The starting design is a 68-residue minibinder that rests its second helix and two loops against a DUF427 domain-containing protein from Chromatiaceae.

Target: MKPSQVAIERARGLWAYRGQQRPPFAIEPKAGQESVWDYPRPPAYVPDRRNVEVYAGDTLLVRTEQSIRALETGSPPTFYLPADQVDQARLIKSPQRSFCEWKGEAEYFHVVMHAGRIENALWRYPHALDDAVIIAGYYACYPSLLHCLVDGETVRPQAGGYYGGWVTDEVIGPFKGEPGTGHW

Starting binder: MTLQEMNEDIARFSPALRIAYADEFAEQNPNITILSFDRKTLIITVRNNDEVLVLDPDQHTLKKKGDQ

Co-folded model of the target and the binder:
Amino acid sequence: MKPSQVAIERARGLWAYRGQQRPPFAIEPKAGQESVWDYPRPPAYVPDRRNVEVYAGDTLLVRTEQSIRALETGSPPTFYLPADQVDQARLIKSPQRSFCEWKGEAEYFHVVMHAGRIENALWRYPHALDDAVIIAGYYACYPSLLHCLVDGETVRPQAGGYYGGWVTDEVIGPFKGEPGTGHW
Amino acid sequence: MTLQEMNEDIARFSPALRIAYADEFAEQNPNITILSFDRKTLIITVRNNDEVLVLDPDQHTLKKKGDQ
């Protein structure tokens, strides 16, 4: 079921943290770090030219220097990957859907490997809303399910096990995703 | 749409959208009142007629208040 436009607008208005000021629990960034509490709401979408690689097991799925980071208050960035640099022949469309009040409806994909598949490992917003149009049709993935690297740095998953934010040494939290952080 | 179906739908929504969607559902269903939405745990307490229910969308559960 899709939410109504009224529900979407209400949801957009509920967030207290919008990047206007770091909350008192935010950790002070060191040189070379970004605080995720400085990221805006509505989200920003920032091209990133670093080398990004994504593996399913030992199989290279993505290599690109043309990712786009989605930056939203309280979360590590999600890297959106251009579709023409993803090995789409390994993807099977899933019946799974989700909805974000900023980006719209997501569709999900399994990754097929010789010895099985990794279910719901990637998503994309084919009809992204508003400013998210820059990432329309780009793929994102879960670092908890796929091995992701940024300029050779192994990405760690956002806490909670099911969020898609990419944790690298350049970002500092605390990150939303731990139990009790649903309002962040 | 039923309360259980609403609970299943919002499991796939962002936290803010869960709140907004549940409120819209209650507006359209006069037997349902949202009693609370725990913004930290995302657990919803509702009254359905005379019965108070605890919804956990992430666990896909709907239980009478006081039940385990």
């Amino acid at each position: 079921m899709k939410p109504s436009q009224v529900a979407i607008e209400r949801a957009r208005g509920l967030w207290a943290y919008r990047g206007q000021q770091r909350p008192p629990f935010a950790i002070e960034p060191k040189a070379g770090q970004e605080s995720v509490w400085d990221y805006p709401r509505p989200p920003a979408y920032v091209p990133d030219r670093r080398n990004v690689e994504v593996y399913a097991g030992d199989t290279l799925l993505v290599r690109t220097e043309q990712s786009i980071r989605a930056l939203e208050t309280g979360s590590p960035p999600t890297f959106y990957l251009p579709a023409d640099q993803v090995d789409q022949a390994r993807l099977i469309k899933s019946p799974q859907r989700s909805f974000c009040e900023w980006k719209g409806e997501a569709e999900y994909f399994h990754v097929v490997m010789h010895a099985g598949r990794i279910e719901n490992a990637l998503w994309r917003y084919p009809h992204a809303l508003d400013d998210a149009v820059i990432i329309a049709g780009y793929y994102a993935c879960y670092p908890s399910l796929l091995h992701c690297l940024v300029d050779g740095e192994t990405v760690r998953p956002q806490a909670g096990g099911y969020y898609g934010g990419w944790v690298t040494d350049e970002v500092i939290g605390p990150f939303k995703g731990e139990p009790g952080t649903g309002h962040w | 749409m039923t309360l259980q179906e609403m609970n299943e739908d919002i499991a796939r929504f962002s936290p803010a959208l869960r709140i907004a969607y549940a409120d819209e559902f209650a507006e359209q269903n006069p037997n349902i009142t949202i009693l609370s939405f725990d913004r930290k745990t995302l657990i919803i307490t509702v009254r359905n007629n005379d019965e108070v229910l605890v919804l956990d969308p992430d666990q896909h559960t709907l239980k009478k208040k006081g039940d385990q």

On helix 2, binder residues A16, L17 and A20 cover a largely nonpolar patch around target A7, A11 and L14, while E24 hydrogen-bonds to target S4 and E27 pairs with target R10. The backbones of binder R12 and S14 hydrogen-bond to target F99, and the loop carrying R39 and K40 meets target G180 and H183.

All structures and binding effects here are computed, not measured. Each design is compared with the reference, the best design so far. Residues belong to the binder unless marked as the target's.

## Design 1: R12G+K40E

With R12G+K40E, computed binding goes up. G12 keeps the hydrogen bond to target F99, which needs only a backbone. K40 lay against target G180 and H183, whereas E40 hydrogen-bonds to the backbone of target G180 and T181. Those bonds may explain the gain, though neither substitution is tested alone. This design becomes the reference.

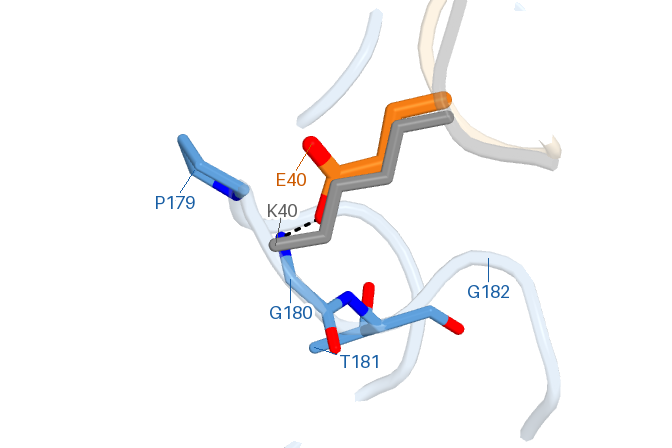
K40E near target G180 and T181, with the old side chain gray, the new one orange and target residues blue. Each close-up shows one of several predicted models, with close polar atoms joined by dashes; a bond that most other predictions lack is treated as absent in the text.

## Design 2: A16M

The predicted effect of A16M is positive. In the reference, alanine touches target A11 and W15; methionine also reaches target L14 and H183. Its long, flexible, nonpolar side chain probably fills the space between them. R39 also gains a backbone hydrogen bond to target H183. M16 is carried forward.

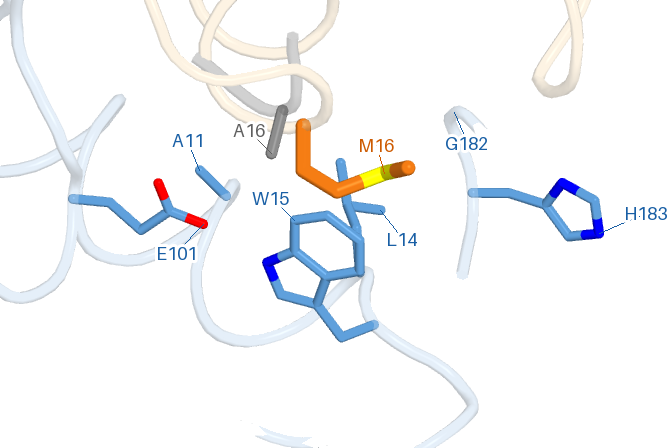
A16M among target A11, L14, W15 and H183.

## Design 3: S14N+R39H

Computed binding goes down with S14N+R39H. N14 still hydrogen-bonds to target E101 and now touches target C100, but loses the backbone bond to target F99. H39 stays against target H183, also without its backbone bond. Either loss could account for the decline.

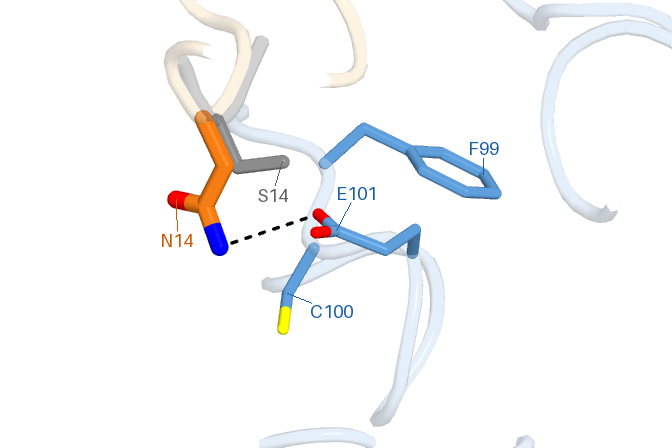
S14N beside target F99, C100 and E101.

## Design 4: E24I+E40S

E24I+E40S has a strongly negative predicted effect. The model cannot place this binder reliably, so only the old contacts offer clues. Isoleucine cannot make E24's side-chain hydrogen bond to target S4, and serine may be too short to replace E40 against target G180 and H183.

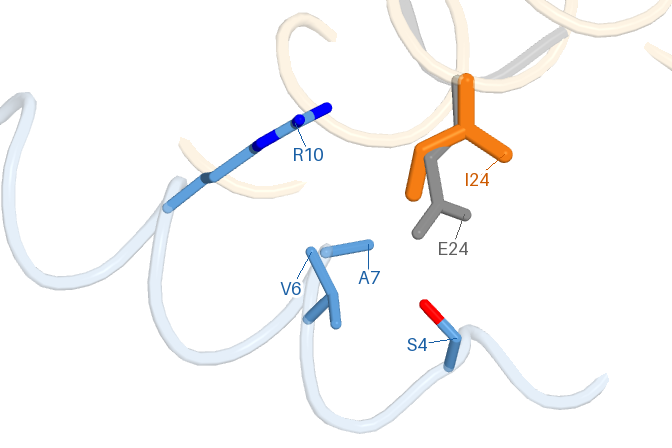
E24I laid onto the reference pose, near target S4, A7 and R10.

## Design 5: F13Y+M16A

For F13Y+M16A, the predicted effect is negative. Y13 keeps phenylalanine's contacts and adds a hydrogen bond to the backbone of target M1. A16 gives up target L14 and H183, and R39 loses its backbone bond to target H183. This reverses design 2, so the missing methionine is the likelier cause.

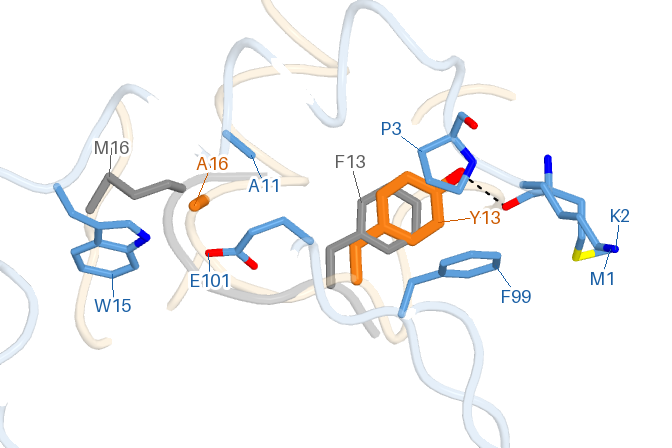
M16A and F13Y with target M1, P3, A11, W15 and F99.

## Design 6: M16A+E27K

M16A+E27K sends computed binding down. The binder settles in a different pose, with A16 against target Y162 and Y163. E27's salt bridge to target R10 is gone, and K27 only grazes target H183. Losing methionine while bringing a positive charge toward an arginine plausibly unsettles the original arrangement.

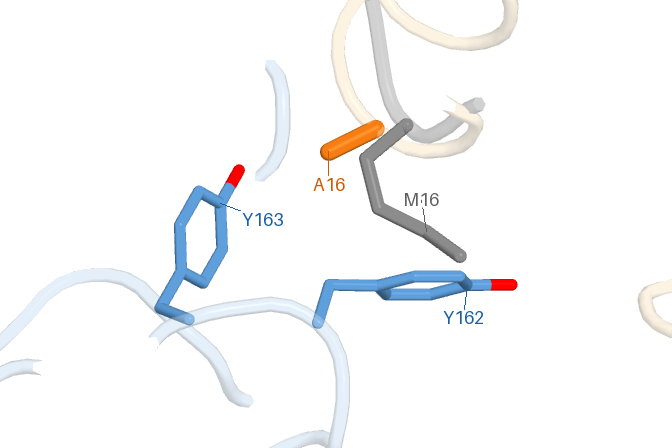
M16A near target Y162 and Y163, with the old binder laid onto the new pose.

## Design 7: F13Y+M16Q

With F13Y+M16Q, computed binding goes down sharply. Y13 again bonds to target M1. Q16 touches target A11, L14 and W15 but misses target H183. This design differs from design 5 only at position 16 and fares worse, suggesting that a polar amide suits this nonpolar patch even less than a small alanine.

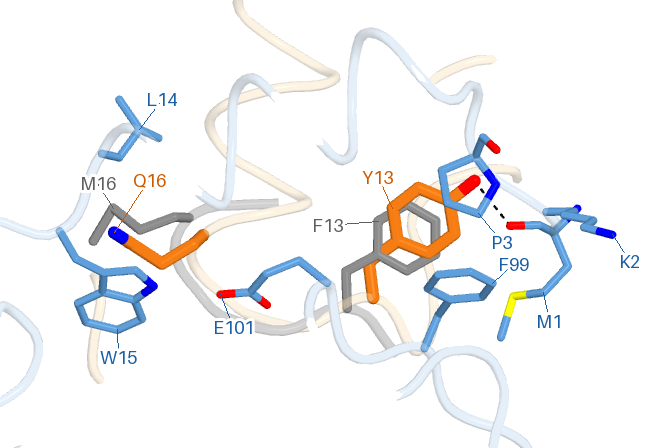
M16Q and F13Y with target M1, P3, L14, W15 and F99.

## Design 8: G12D+L17H+Y21F+R39L

The predicted effect of G12D+L17H+Y21F+R39L is strongly negative, and no dependable pose emerges. L17 had nestled among target P3, A7, I8, A11 and F99, a hydrophobic setting likely to disfavor polar histidine. The other substitutions alter residues touching target F99, P3 and H183, so the cause remains uncertain.

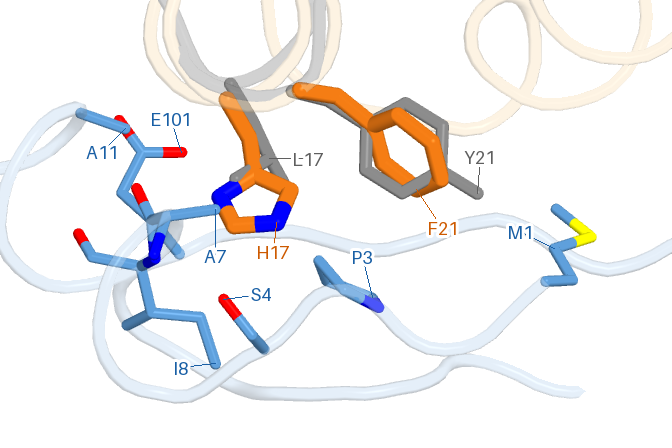
L17H and Y21F laid onto the reference pose, near target P3, A7, I8 and A11.

## Design 9: S14T+L17I

S14T+L17I leaves computed binding essentially unchanged. Threonine preserves serine's hydrogen bonds to target F99 and E101 and adds contact with target C100. Isoleucine keeps leucine's partners except target F99. The salt bridge to target R10 passes from E27 to D23. Similar chemistry seems tolerated at both positions, but the reference stays.

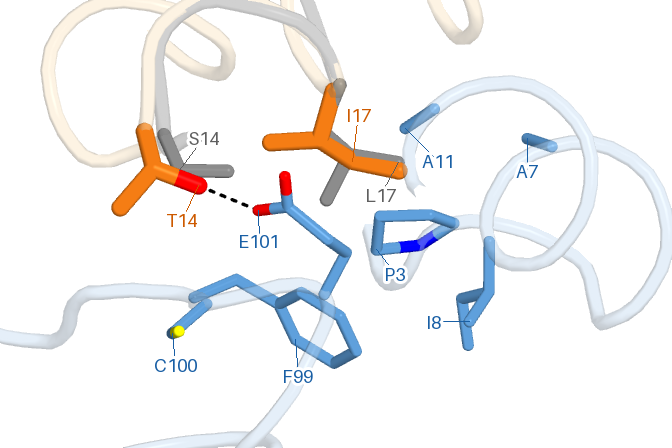
L17I and S14T with target P3, A7, I8, F99, C100 and E101.

## Design 10: F13K+S14R+Y21F+E24Y

Computed binding goes far down with F13K+S14R+Y21F+E24Y, and the binder's placement becomes uncertain. Lysine replaces a ring that lay against target M1, P3 and F99, while bulky arginine replaces the small serine bonded to target E101. The contacts of Y21 with target P3 and E24 with target S4 may suffer too; no single cause can be separated.

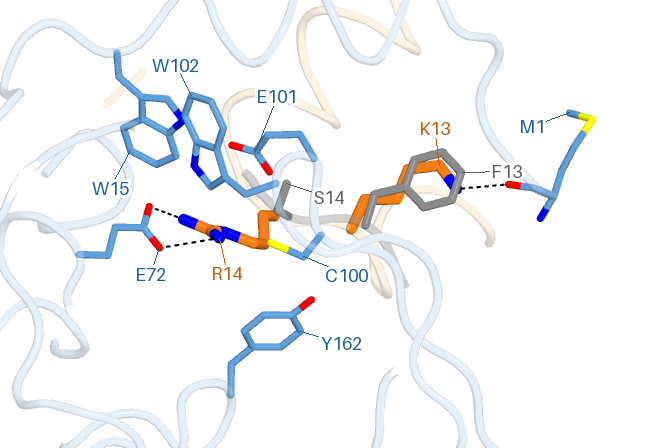
S14R and F13K near target M1, C100, E101 and W102.

## Design 11: N7F+D23E+I32V+R39K

N7F+D23E+I32V+R39K has a positive predicted effect. D23 only brushed target R10, whereas E23, one carbon longer, forms a salt bridge with it. K39 keeps arginine's contacts with target H183, and positions 7 and 32 make no consistent target contact before or after. The salt bridge is a plausible explanation, though it is not isolated. All four substitutions enter the reference.

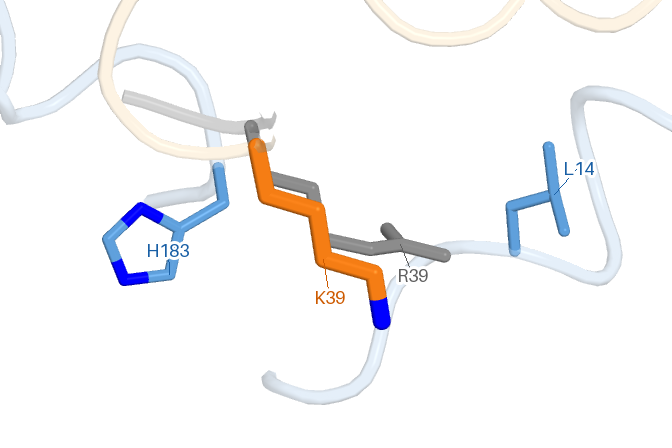
R39K beside target L14 and H183.

## Design 12: S14N+M16Y+K39R+E40L

Under S14N+M16Y+K39R+E40L, computed binding goes down. N14 retains serine's bonds this time and adds one to target Y162, and Y16 touches the same residues as methionine. However, R39 and L40 lose the backbone bonds to target H183 and G182, and E23 loses its salt bridge. The loosened loop may outweigh the new contacts.

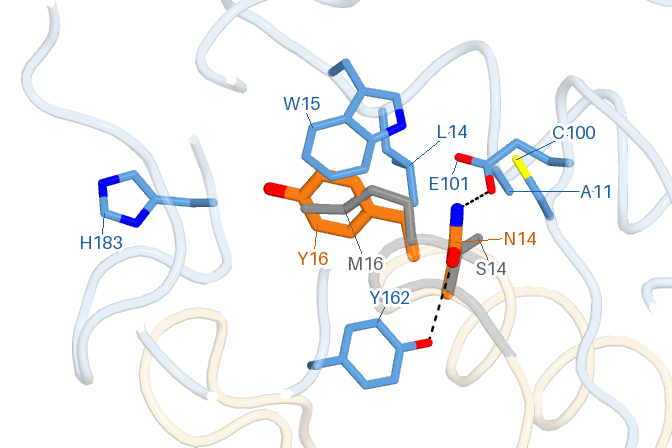
M16Y and S14N with target L14, W15, E101, Y162 and H183.

## Design 13: D9E+M16Y+L17Q+A20L

D9E+M16Y+L17Q+A20L gives a large negative predicted effect, with no trustworthy pose. Glutamine brings polarity into L17's hydrophobic site, and leucine may be too bulky where A20 sits close to target A7, R10 and A11. The changes at 9, beside target M1, and at 16 could also contribute.

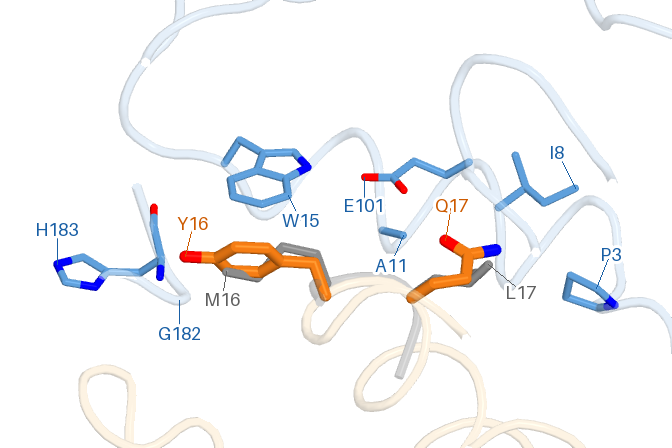
L17Q and M16Y laid onto the reference pose, near target P3, I8, A11 and W15.

## Design 14: M16A+E23D

With M16A+E23D, computed binding goes down steeply. A16 no longer reaches target H183, and D23 falls short of a salt bridge with target R10. K39 and E40 also lose their backbone bonds to target H183 and G182. Both shorter side chains probably cost something, and M16 may help hold that loop in place.

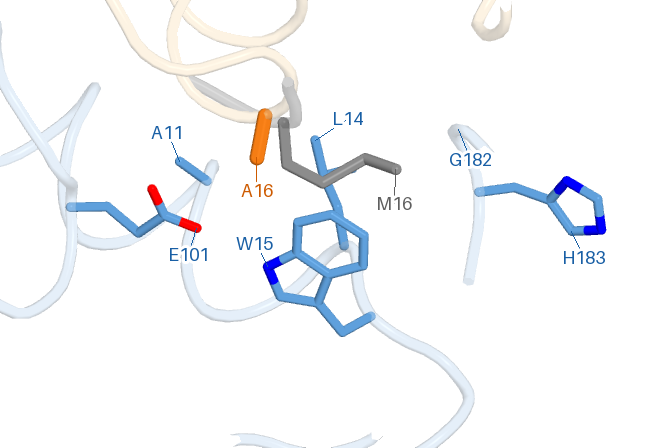
M16A among target A11, L14, W15 and H183.

## Design 15: M16A+A20G+A26F+K39R

The predicted effect of M16A+A20G+A26F+K39R is negative. A16 keeps only target A11 and W15, G20 loses alanine's packing against target A7, R10 and A11, and R39 leaves target H183. Position 26 remains without a regular target contact. Thinner packing is a likely cause, and glycine may also weaken the helix.

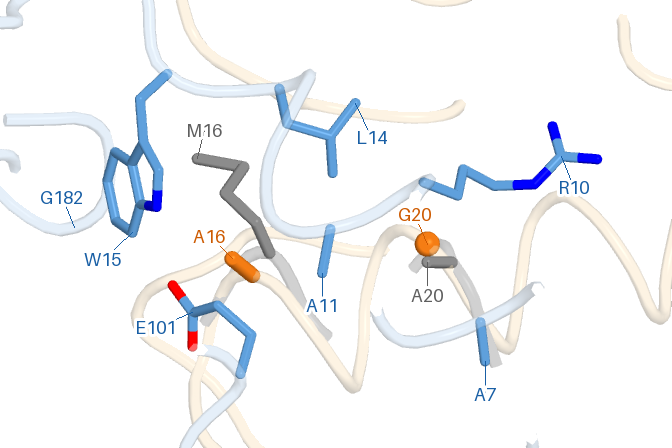
M16A and A20G with target A7, R10, A11, L14 and W15.

## The best design and what the target favors

Design 11 is the best overall, with a confidently modelled interface and computed binding far above the start. It carries N7F+R12G+A16M+D23E+I32V+R39K+K40E.

Final binder: MTLQEMFEDIAGFSPMLRIAYAEEFAEQNPNVTILSFDKETLIITVRNNDEVLVLDPDQHTLKKKGDQ

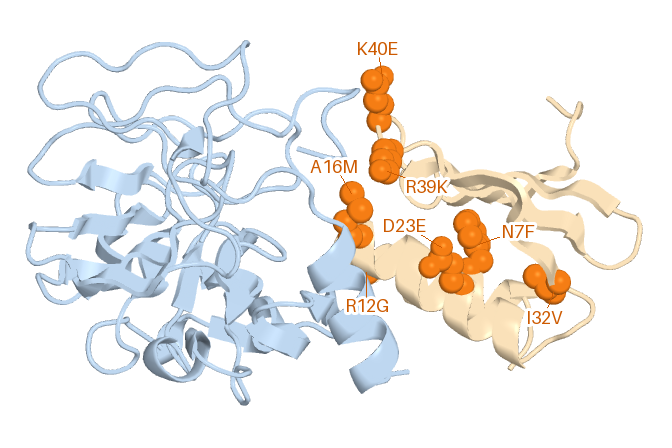
The final complex, with the target pale blue, the binder pale orange and side chains that differ from the start as orange spheres.

The predictions favor a nonpolar face on helix 2. Methionine at 16, spanning target A11, L14, W15 and H183, has the clearest support because it was tested alone. Leucine or isoleucine suits 17, and alanine appears to fit the close approach at 20. Nearby, F13 covers target P3 and F99, while serine or threonine at 14 bonds to target F99 and E101.

Around this core, the predictions favor glutamates at 23 and 27 for target R10, and at 24 for target S4. They also favor keeping the backbone bonds from K39 and E40 to target H183 and G182.

The changes to avoid, judging mostly from combined substitutions, are shrinking M16, putting polar residues at 16 or 17, resizing A20, removing the acidic side chains and pulling the 39–40 loop away from the target.